# Mutations in a nanobody modeled against a winged helix-turn-helix domain

The starting design is a 122-residue nanobody (VHH) that sits with its three CDRs and part of its framework against a winged helix-turn-helix domain-containing protein from Candidatus Bathyarchaeota. All structures here are computed, and every effect on binding is a prediction, not a measurement.

Target sequence: MSLEDYAKSKLWPILVETVHALIMYTHHKTYTEEVILSEKPDVKPNELAAQLGIPLGEALVILHELEKQVK

Starting design: QVQLQESGGGLVQAGGSLRLSCAASGRTISTFAVGWFRQAPGKEREFVAAVWGYDGRAYNADSVKGRFTISRDNAKNTVSLQMNSLKPEDTAVYYCAAEGYDGSLGLYEGYWGQGTQVTVSS

Folding the sequences together gives this model.
């Protein structure tokens, strides 16, 4: 299931709200953008979750948000 | 269960230094993301600095880059924040936080300390 498929779910906004309440969300997102994506630009959500030791839902939201950002 | 206790806060004049310490008890937090947050009266809690798991990489908020240094001591199960060149705007309650998986239960958990006051006088 792609990031686009997850983001179309009626549950997506609920997941986003929950993820944004996690203590280290901001740190994990910044670290992903500055370090992990520099080393592996095509990292998948399950790989990110395993590497950071975070829930898959947090990884999905982080990667979706970073893909939506214009460089 | 993990308990976090901050120490090292106090009063300091602008330009001075303080070192905060966060001691964890209950279990090892060596694989957790650990960080510092602060909240001034009437403001939202803001991220200050964090260090990630075993690779020891750190990230500092722009407002404190070059002035604050976070470090982890796994042998003591502590994380420290060295704060140099302190400014009045650094005045806040500083909280330690840790987040990660409980290896024995597989639960994703987050913990806050109770906070330590830092006051920087002009």
């Amino acid at each position: 299931m792609s990031l686009e498929d997850y983001a179309k779910s009626k549950l997506w906004p609920i997941l986003v709200e929950t993820v944004h309440a996690l203590i280290m969300y901001t740190h994990h997102k910044t670290y992903t953008e500055e370090v992990i994506l520099s080393e592996k630009p095509d990292v998948k959500p399950n790989e990110l979750a395993a590497q950071l030791g975070i829930p898959l839902g947090e990884a999905l939201v982080i990667l979706h948000e970073l893909e939506k950002q214009v460089k | 269960q993990v308990q976090l206790q901050e120490s090292g806060g106090g009063l300091v004049q602008a330009g001075g230094s303080l070192r905060l310490s966060c001691a964890a008890s209950g279990r090892t937090i060596s694989t957790f993301a650990v960080g510092w947050f602060r909240q001034a009266p009437g403001k939202e809690r803001e991220f200050v600095a964090a260090v990630w798991g075993y690779d020891g990489r750190a990230y500092n908020a722009d407002s404190v880059k070059g002035r604050f240094t976070i470090s982890r001591d796994n042998a003591k199960n502590t994380v420290s924040l060295q704060m140099n060149s302190l400014k009045p705007e650094d005045t806040a309650v500083y909280y330690c936080a840790a987040e990660g998986y409980d290896g024995s239960l597989g639960l994703y958990e987050g913990y806050w300390g109770q906070g330590t006051q830092v006051t920087v006088s002009s």

Numbering is sequential along each chain, not by an antibody scheme. CDR1 Ala33, CDR3 Glu99 and framework Phe37 and Trp112 gather around target Ile23 and Met24. Framework Phe47 and CDR2 line the target helix bearing His27 and Tyr31, while CDR2 Trp52 reaches target Gln51 and Leu52. CDR3 Tyr101 and Tyr108 cover the target loop at Ile54 and Pro55.

Each trial mutates the reference, meaning the best design so far, and is compared with it.

## Trial 1: V34L+W52Y+Y59F+E99D

Predicted binding for V34L+W52Y+Y59F+E99D is far worse than that of the reference. No reliable pose emerges. Previously, Trp52 hydrogen-bonded to the backbone of target Leu52, and Glu99 to that of target Ile23 and Met24. The shorter aspartate may not reach, but the changes at CDR1 Val34 and in CDR2 could also be responsible.

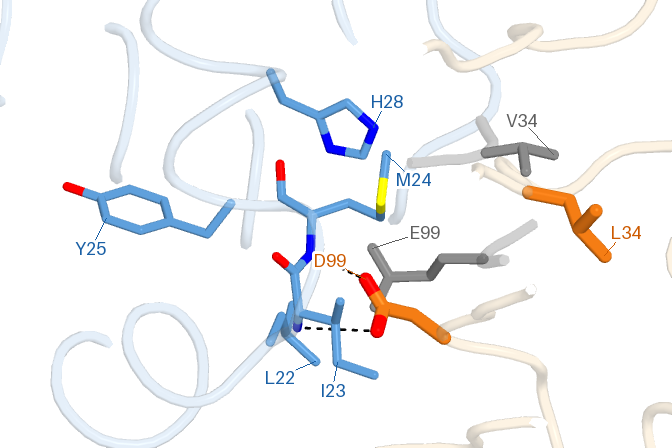
E99D and V34L near target Ile23, Met24 and His28, with old side chains gray, new ones orange and target residues blue. Here and below, any dashes link polar atoms that lie close in one sampled model; a bond that most other predictions lack is treated as absent in the text.

## Trial 2: A33T+W52M

The A33T+W52M variant is greatly improved in modeled binding and becomes the reference. Thr33 keeps alanine's contact with target Met24 and adds packing and a hydrogen bond to target His28. Met52 leaves target Gln51 and Leu52 for Tyr31, while binder Asp55 gains hydrogen bonds to target Gln51. The added hydroxyl and the slimmer methionine may both help; their contributions are not separated.

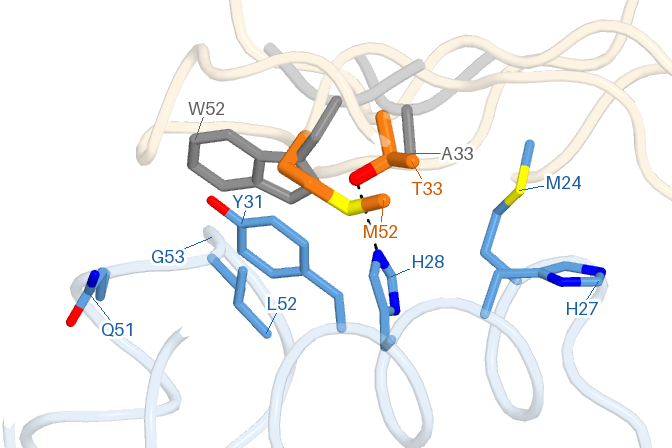
W52M and A33T with target Met24, His28, Tyr31 and Leu52.

## Trial 3: D55S

With D55S, binding drops in the model. CDR2 Asp55 packs against and hydrogen-bonds to target Tyr31 and Gln51, whereas serine only grazes Tyr31. Binder Arg57 also loses its hydrogen bond to that tyrosine, suggesting that the carboxylate organizes a local polar network.

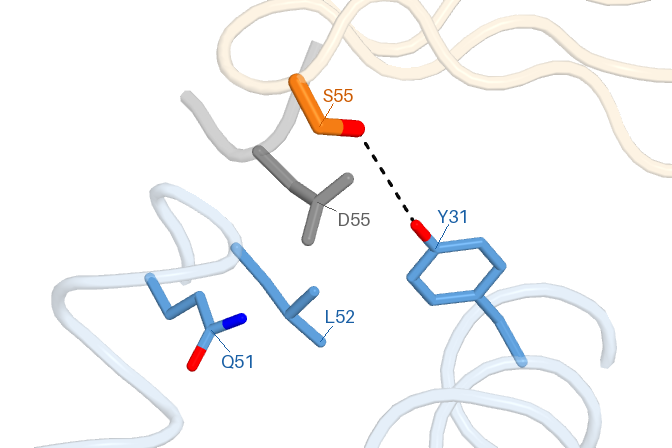
D55S beside target Tyr31, Gln51 and Leu52.

## Trial 4: A97G+E99M

Introducing A97G+E99M is predicted to lower binding sharply. The complex cannot be placed with confidence. In CDR3, Ala97 only skims target Ile23 and Met24, but Glu99 bonds to their backbone, a role methionine cannot fill. Glycine may also loosen the base of the loop.

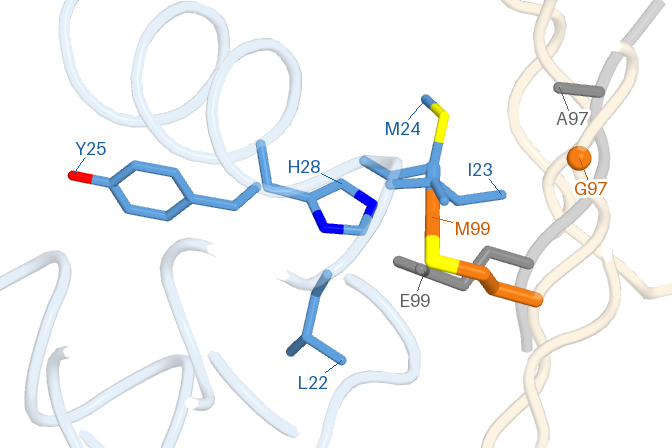
E99M and A97G near target Leu22, Ile23 and Met24.

## Trial 5: Y108M

The predicted affinity conferred by Y108M roughly equals that of the reference, which is retained. Methionine preserves this CDR3 position's packing on target Leu22 and Pro55 but gives up the Ile54 contact and a hydrogen bond to Glu58. Nonpolar coverage appears sufficient here.

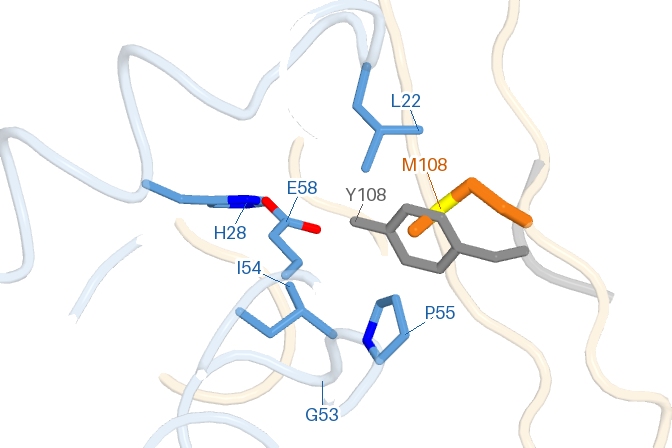
Y108M with target Leu22, Ile54, Pro55 and Glu58.

## Trial 6: Y54L+E99I

Y54L+E99I severely impairs computed binding. CDR2 Leu54 still touches target Gly53 but lacks the backbone hydrogen bond that Tyr54 made with target Leu52. Ile99 packs on target Ile23 and Met24 without bonding to their backbone, and binder Thr33 loses target His28. Packing alone seems a poor substitute for these polar contacts.

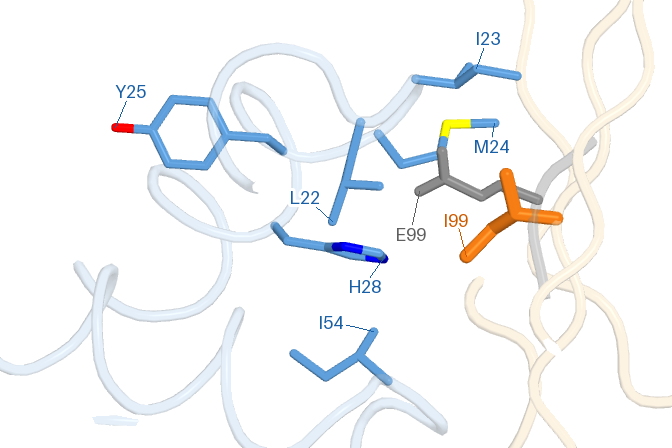
E99I with target Ile23, Met24 and His28.

## Trial 7: G53M+R57M

Binding of G53M+R57M is expected to be much weaker than that of the reference. In CDR2, Met57 still lies against target Tyr31 but forfeits arginine's hydrogen bond to it and the salt bridge to target Glu39. Met53 adds almost no contact and may strain a loop that suits glycine.

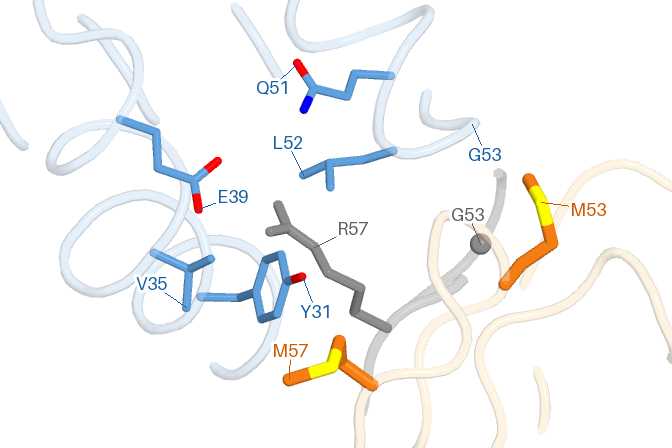
R57M and G53M near target Tyr31, Glu39 and Leu52.

## Trial 8: M52L+Y111N

The M52L+Y111N variant is strongly impaired in predicted binding. Leu52 of the binder meets target Tyr31 as methionine did, and CDR3 position 111 remains marginal to target Ile23, so direct contacts explain little. Binder Glu99 and Tyr108 both lose some packing, possibly reflecting a shift in CDR3.

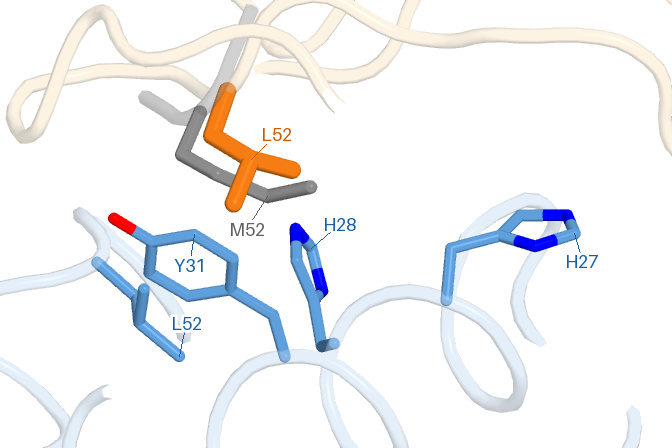
M52L beside target His27, His28 and Tyr31.

## Trial 9: Y54W

With Y54W, modeled binding falls. Tryptophan extends the packing from target Gly53 to Leu52, but the backbone hydrogen bond to Leu52 disappears. The larger ring may fit the turn of CDR2 less well.

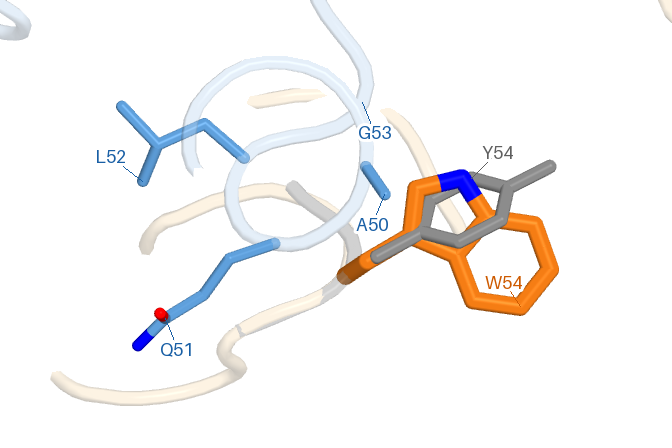
Y54W near target Gln51, Leu52 and Gly53.

## Trial 10: Y59L

Introducing Y59L is predicted to raise binding, and the mutation is carried forward. In this reference, CDR2 Tyr59 contacts target Thr30 and Tyr31 and hydrogen-bonds to Glu34. Leucine gives up Glu34 and adds target His27. A compact nonpolar side chain probably fits this helix face better, outweighing the lost bond.

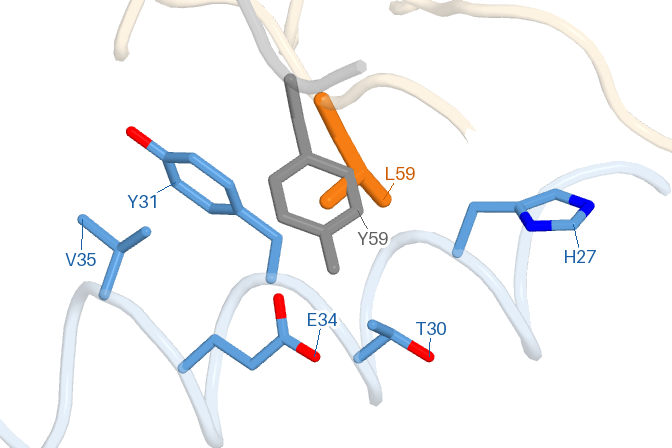
Y59L against target His27, Thr30, Tyr31 and Glu34.

## Trial 11: T33S+G35L+D55P+Y101Q

The computed affinity of T33S+G35L+D55P+Y101Q trails that of the reference by a wide margin. Its pose is unresolved. Proline removes the Asp55 carboxylate that engages target Tyr31 and Gln51, and leucine at CDR1 position 35 may crowd target Met24. Thr33's methyl and Tyr101's ring go too, so no single cause can be assigned.

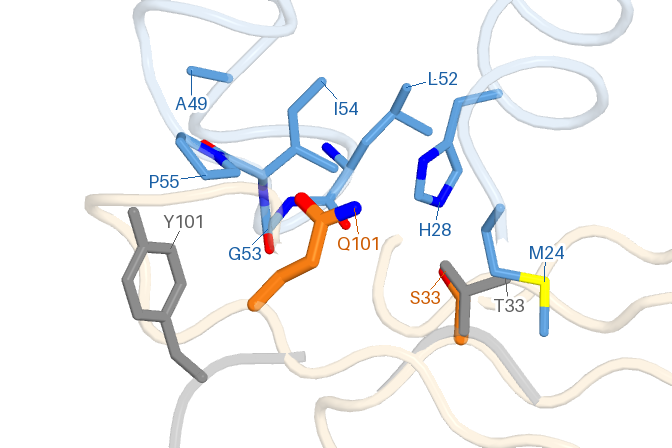
Y101Q and T33S, laid onto the earlier design's pose, near target Met24, His28, Ile54 and Pro55.

## Trial 12: T33A+R57L+E99D+G110Q

T33A+R57L+E99D+G110Q greatly weakens predicted binding. The model yields no dependable arrangement. The set removes the groups that bond to target His28 and Glu39, shortens Glu99 and enlarges CDR3 Gly110 beside target Ile23. Several losses may compound.

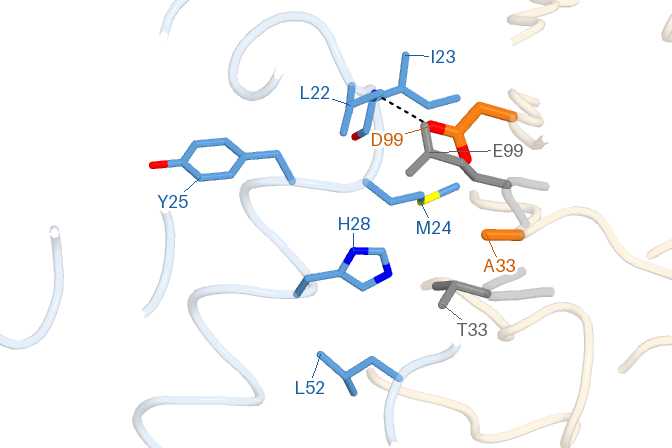
E99D and T33A near target Ile23, Met24 and His28.

## Trial 13: Y101I

Y101I likely binds less well than the reference, according to the model. Isoleucine touches target Gly53, Ile54 and Pro55 just as tyrosine does, and CDR2 even gains contact with target Gln51. The contacts do not account for the decline.

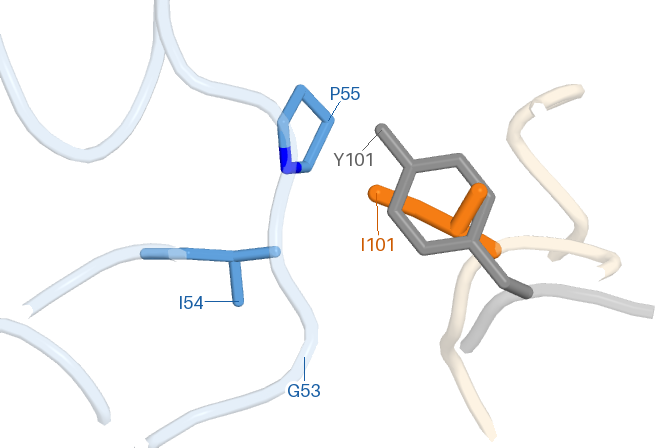
Y101I over target Gly53, Ile54 and Pro55.

## Trial 14: T33V+E99K

The T33V+E99K variant is heavily impaired in modeled binding. No pose is trustworthy. Valine matches threonine's shape but cannot hydrogen-bond to target His28. Lysine would relieve the repulsion between Glu99 and target Glu58, yet cannot accept hydrogen bonds from the target backbone.

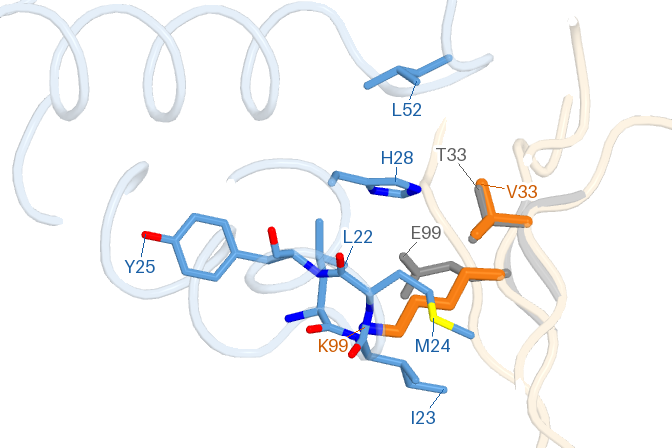
E99K and T33V, laid onto the earlier design's pose, near target Ile23, Met24 and His28.

## Trial 15: M52F

With M52F, predicted binding drops steeply. Phenylalanine touches target His27 and His28 as well as Tyr31, while binder Leu59 loses His27. The rigid ring may crowd a space that flexible methionine fits.

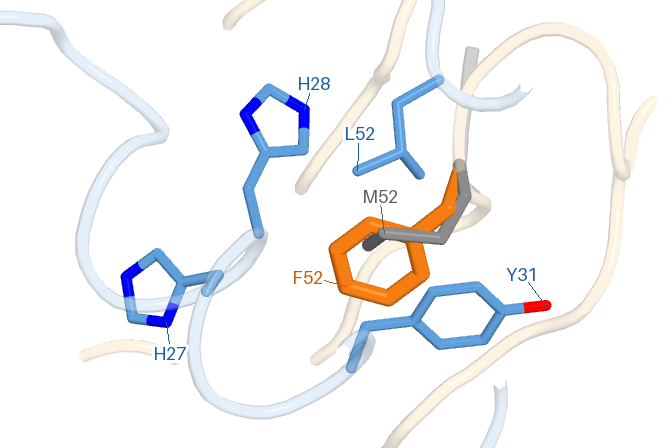
M52F among target His27, His28 and Tyr31.

## Trial 16: M52R+G53N

Introducing M52R+G53N is expected to lower binding substantially. The nanobody finds no convincing placement. Arginine puts a charge where methionine rested on target Tyr31, and asparagine replaces the CDR2 glycine beside target Leu52. Either could disturb the loop.

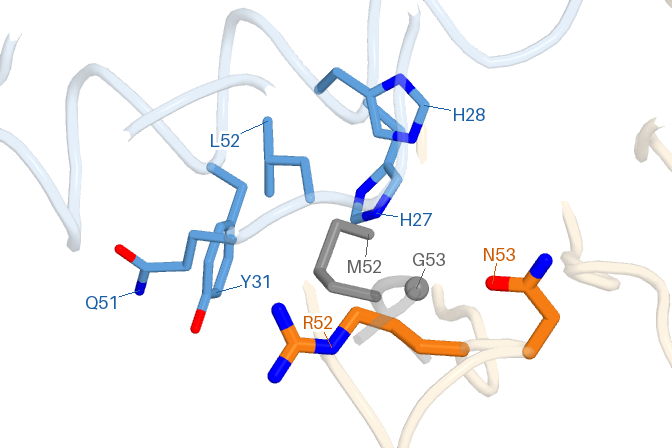
M52R and G53N near target His28, Tyr31 and Leu52.

## Trial 17: F32Y+Y54P+L107G+E109S

The predicted affinity conferred by F32Y+Y54P+L107G+E109S exceeds that of the reference, and the whole set is carried forward. Pro54 packs on target Leu52 as well as Gly53 and may stiffen CDR2. Binder Phe37 regains target Ile23, and Asp55 again packs on target Gln51. Position 32 in CDR1 and positions 107 and 109 in CDR3 make no persistent target contact, but indirect effects cannot be excluded.

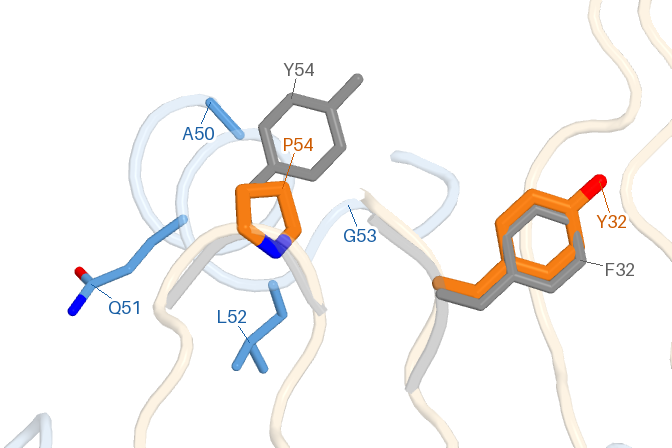
Y54P and F32Y, with target Gln51, Leu52 and Gly53.

## Trial 18: R57N+E99Q+Y108H+G110Q

R57N+E99Q+Y108H+G110Q reduces computed binding. Asn57 keeps the hydrogen bond to target Tyr31 but loses the Glu39 salt bridge. Gln99 bonds to target Glu58 and the Met24 backbone, while Gln110 takes over the bond to the Ile23 backbone. His108 loses target Ile54, and Asp55 loses target Tyr31. The new bonds apparently do not offset these losses.

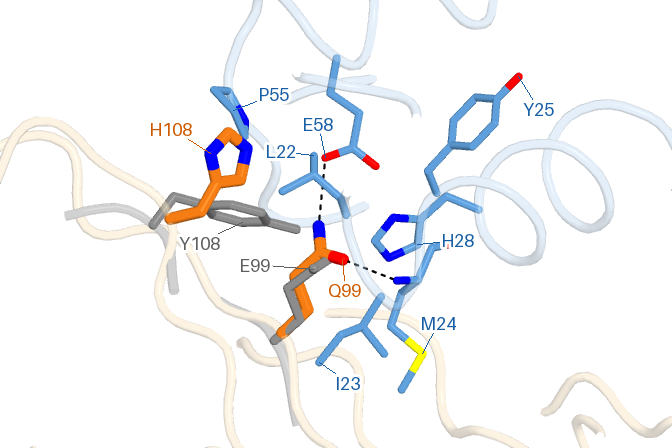
E99Q and Y108H with target Ile23, Met24, Pro55 and Glu58.

## Trial 19: Y101Q

Predicted binding for Y101Q is about equal to that of the reference, which stays unchanged. Glutamine only brushes the target loop where tyrosine packed on Ile54 and Pro55. That packing therefore seems dispensable in this background, leaving the earlier isoleucine result unexplained.

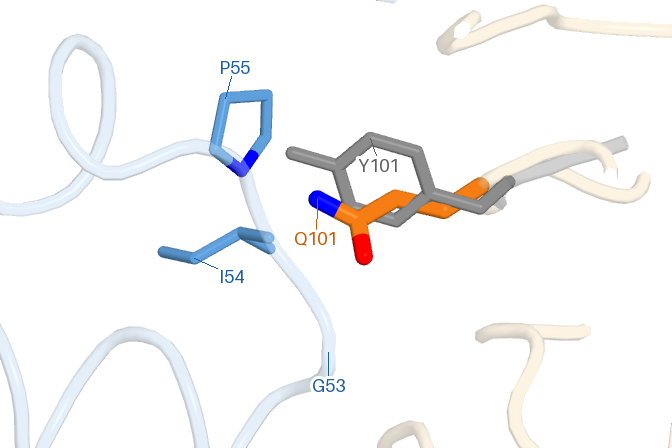
Y101Q near target Gly53, Ile54 and Pro55.

## What the predictions favor

The best design comes from trial 17 and carries F32Y+A33T+W52M+Y54P+Y59L+L107G+E109S. It has a confidently modeled interface and is predicted to bind far better than the starting design.

Final design: QVQLQESGGGLVQAGGSLRLSCAASGRTISTYTVGWFRQAPGKEREFVAAVMGPDGRALNADSVKGRFTISRDNAKNTVSLQMNSLKPEDTAVYYCAAEGYDGSLGGYSGYWGQGTQVTVSS

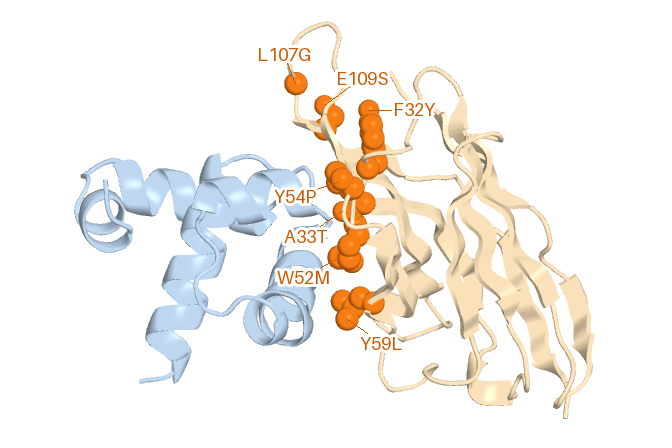
The whole final complex, with the target pale blue, the binder pale orange and side chains that differ from the start as orange spheres.

Around target Ile23, Met24 and His28, the predictions favor framework aromatics for packing, a small hydroxyl-bearing Thr33, and Glu99 for hydrogen bonds to the target backbone. Every variant replacing Glu99 fares worse despite its proximity to target Glu58, although none changes it alone.

Along target His27, Thr30 and Tyr31, they favor flexible Met52 and compact, nonpolar Leu59. Asp55 and Arg57 supply polar links to target Tyr31, Gln51 and Glu39. Binder Gly53 and Pro54 suit the surface at target Leu52, on evidence from combined mutations only. Contacts with target Pro55 are more forgiving, tolerating methionine at binder position 108 or glutamine at 101.

The changes to avoid are phenylalanine at 52, tryptophan at 54, serine at 55, isoleucine at 101 and, more tentatively, trading the polar groups at 33, 57 and 99 for nonpolar ones.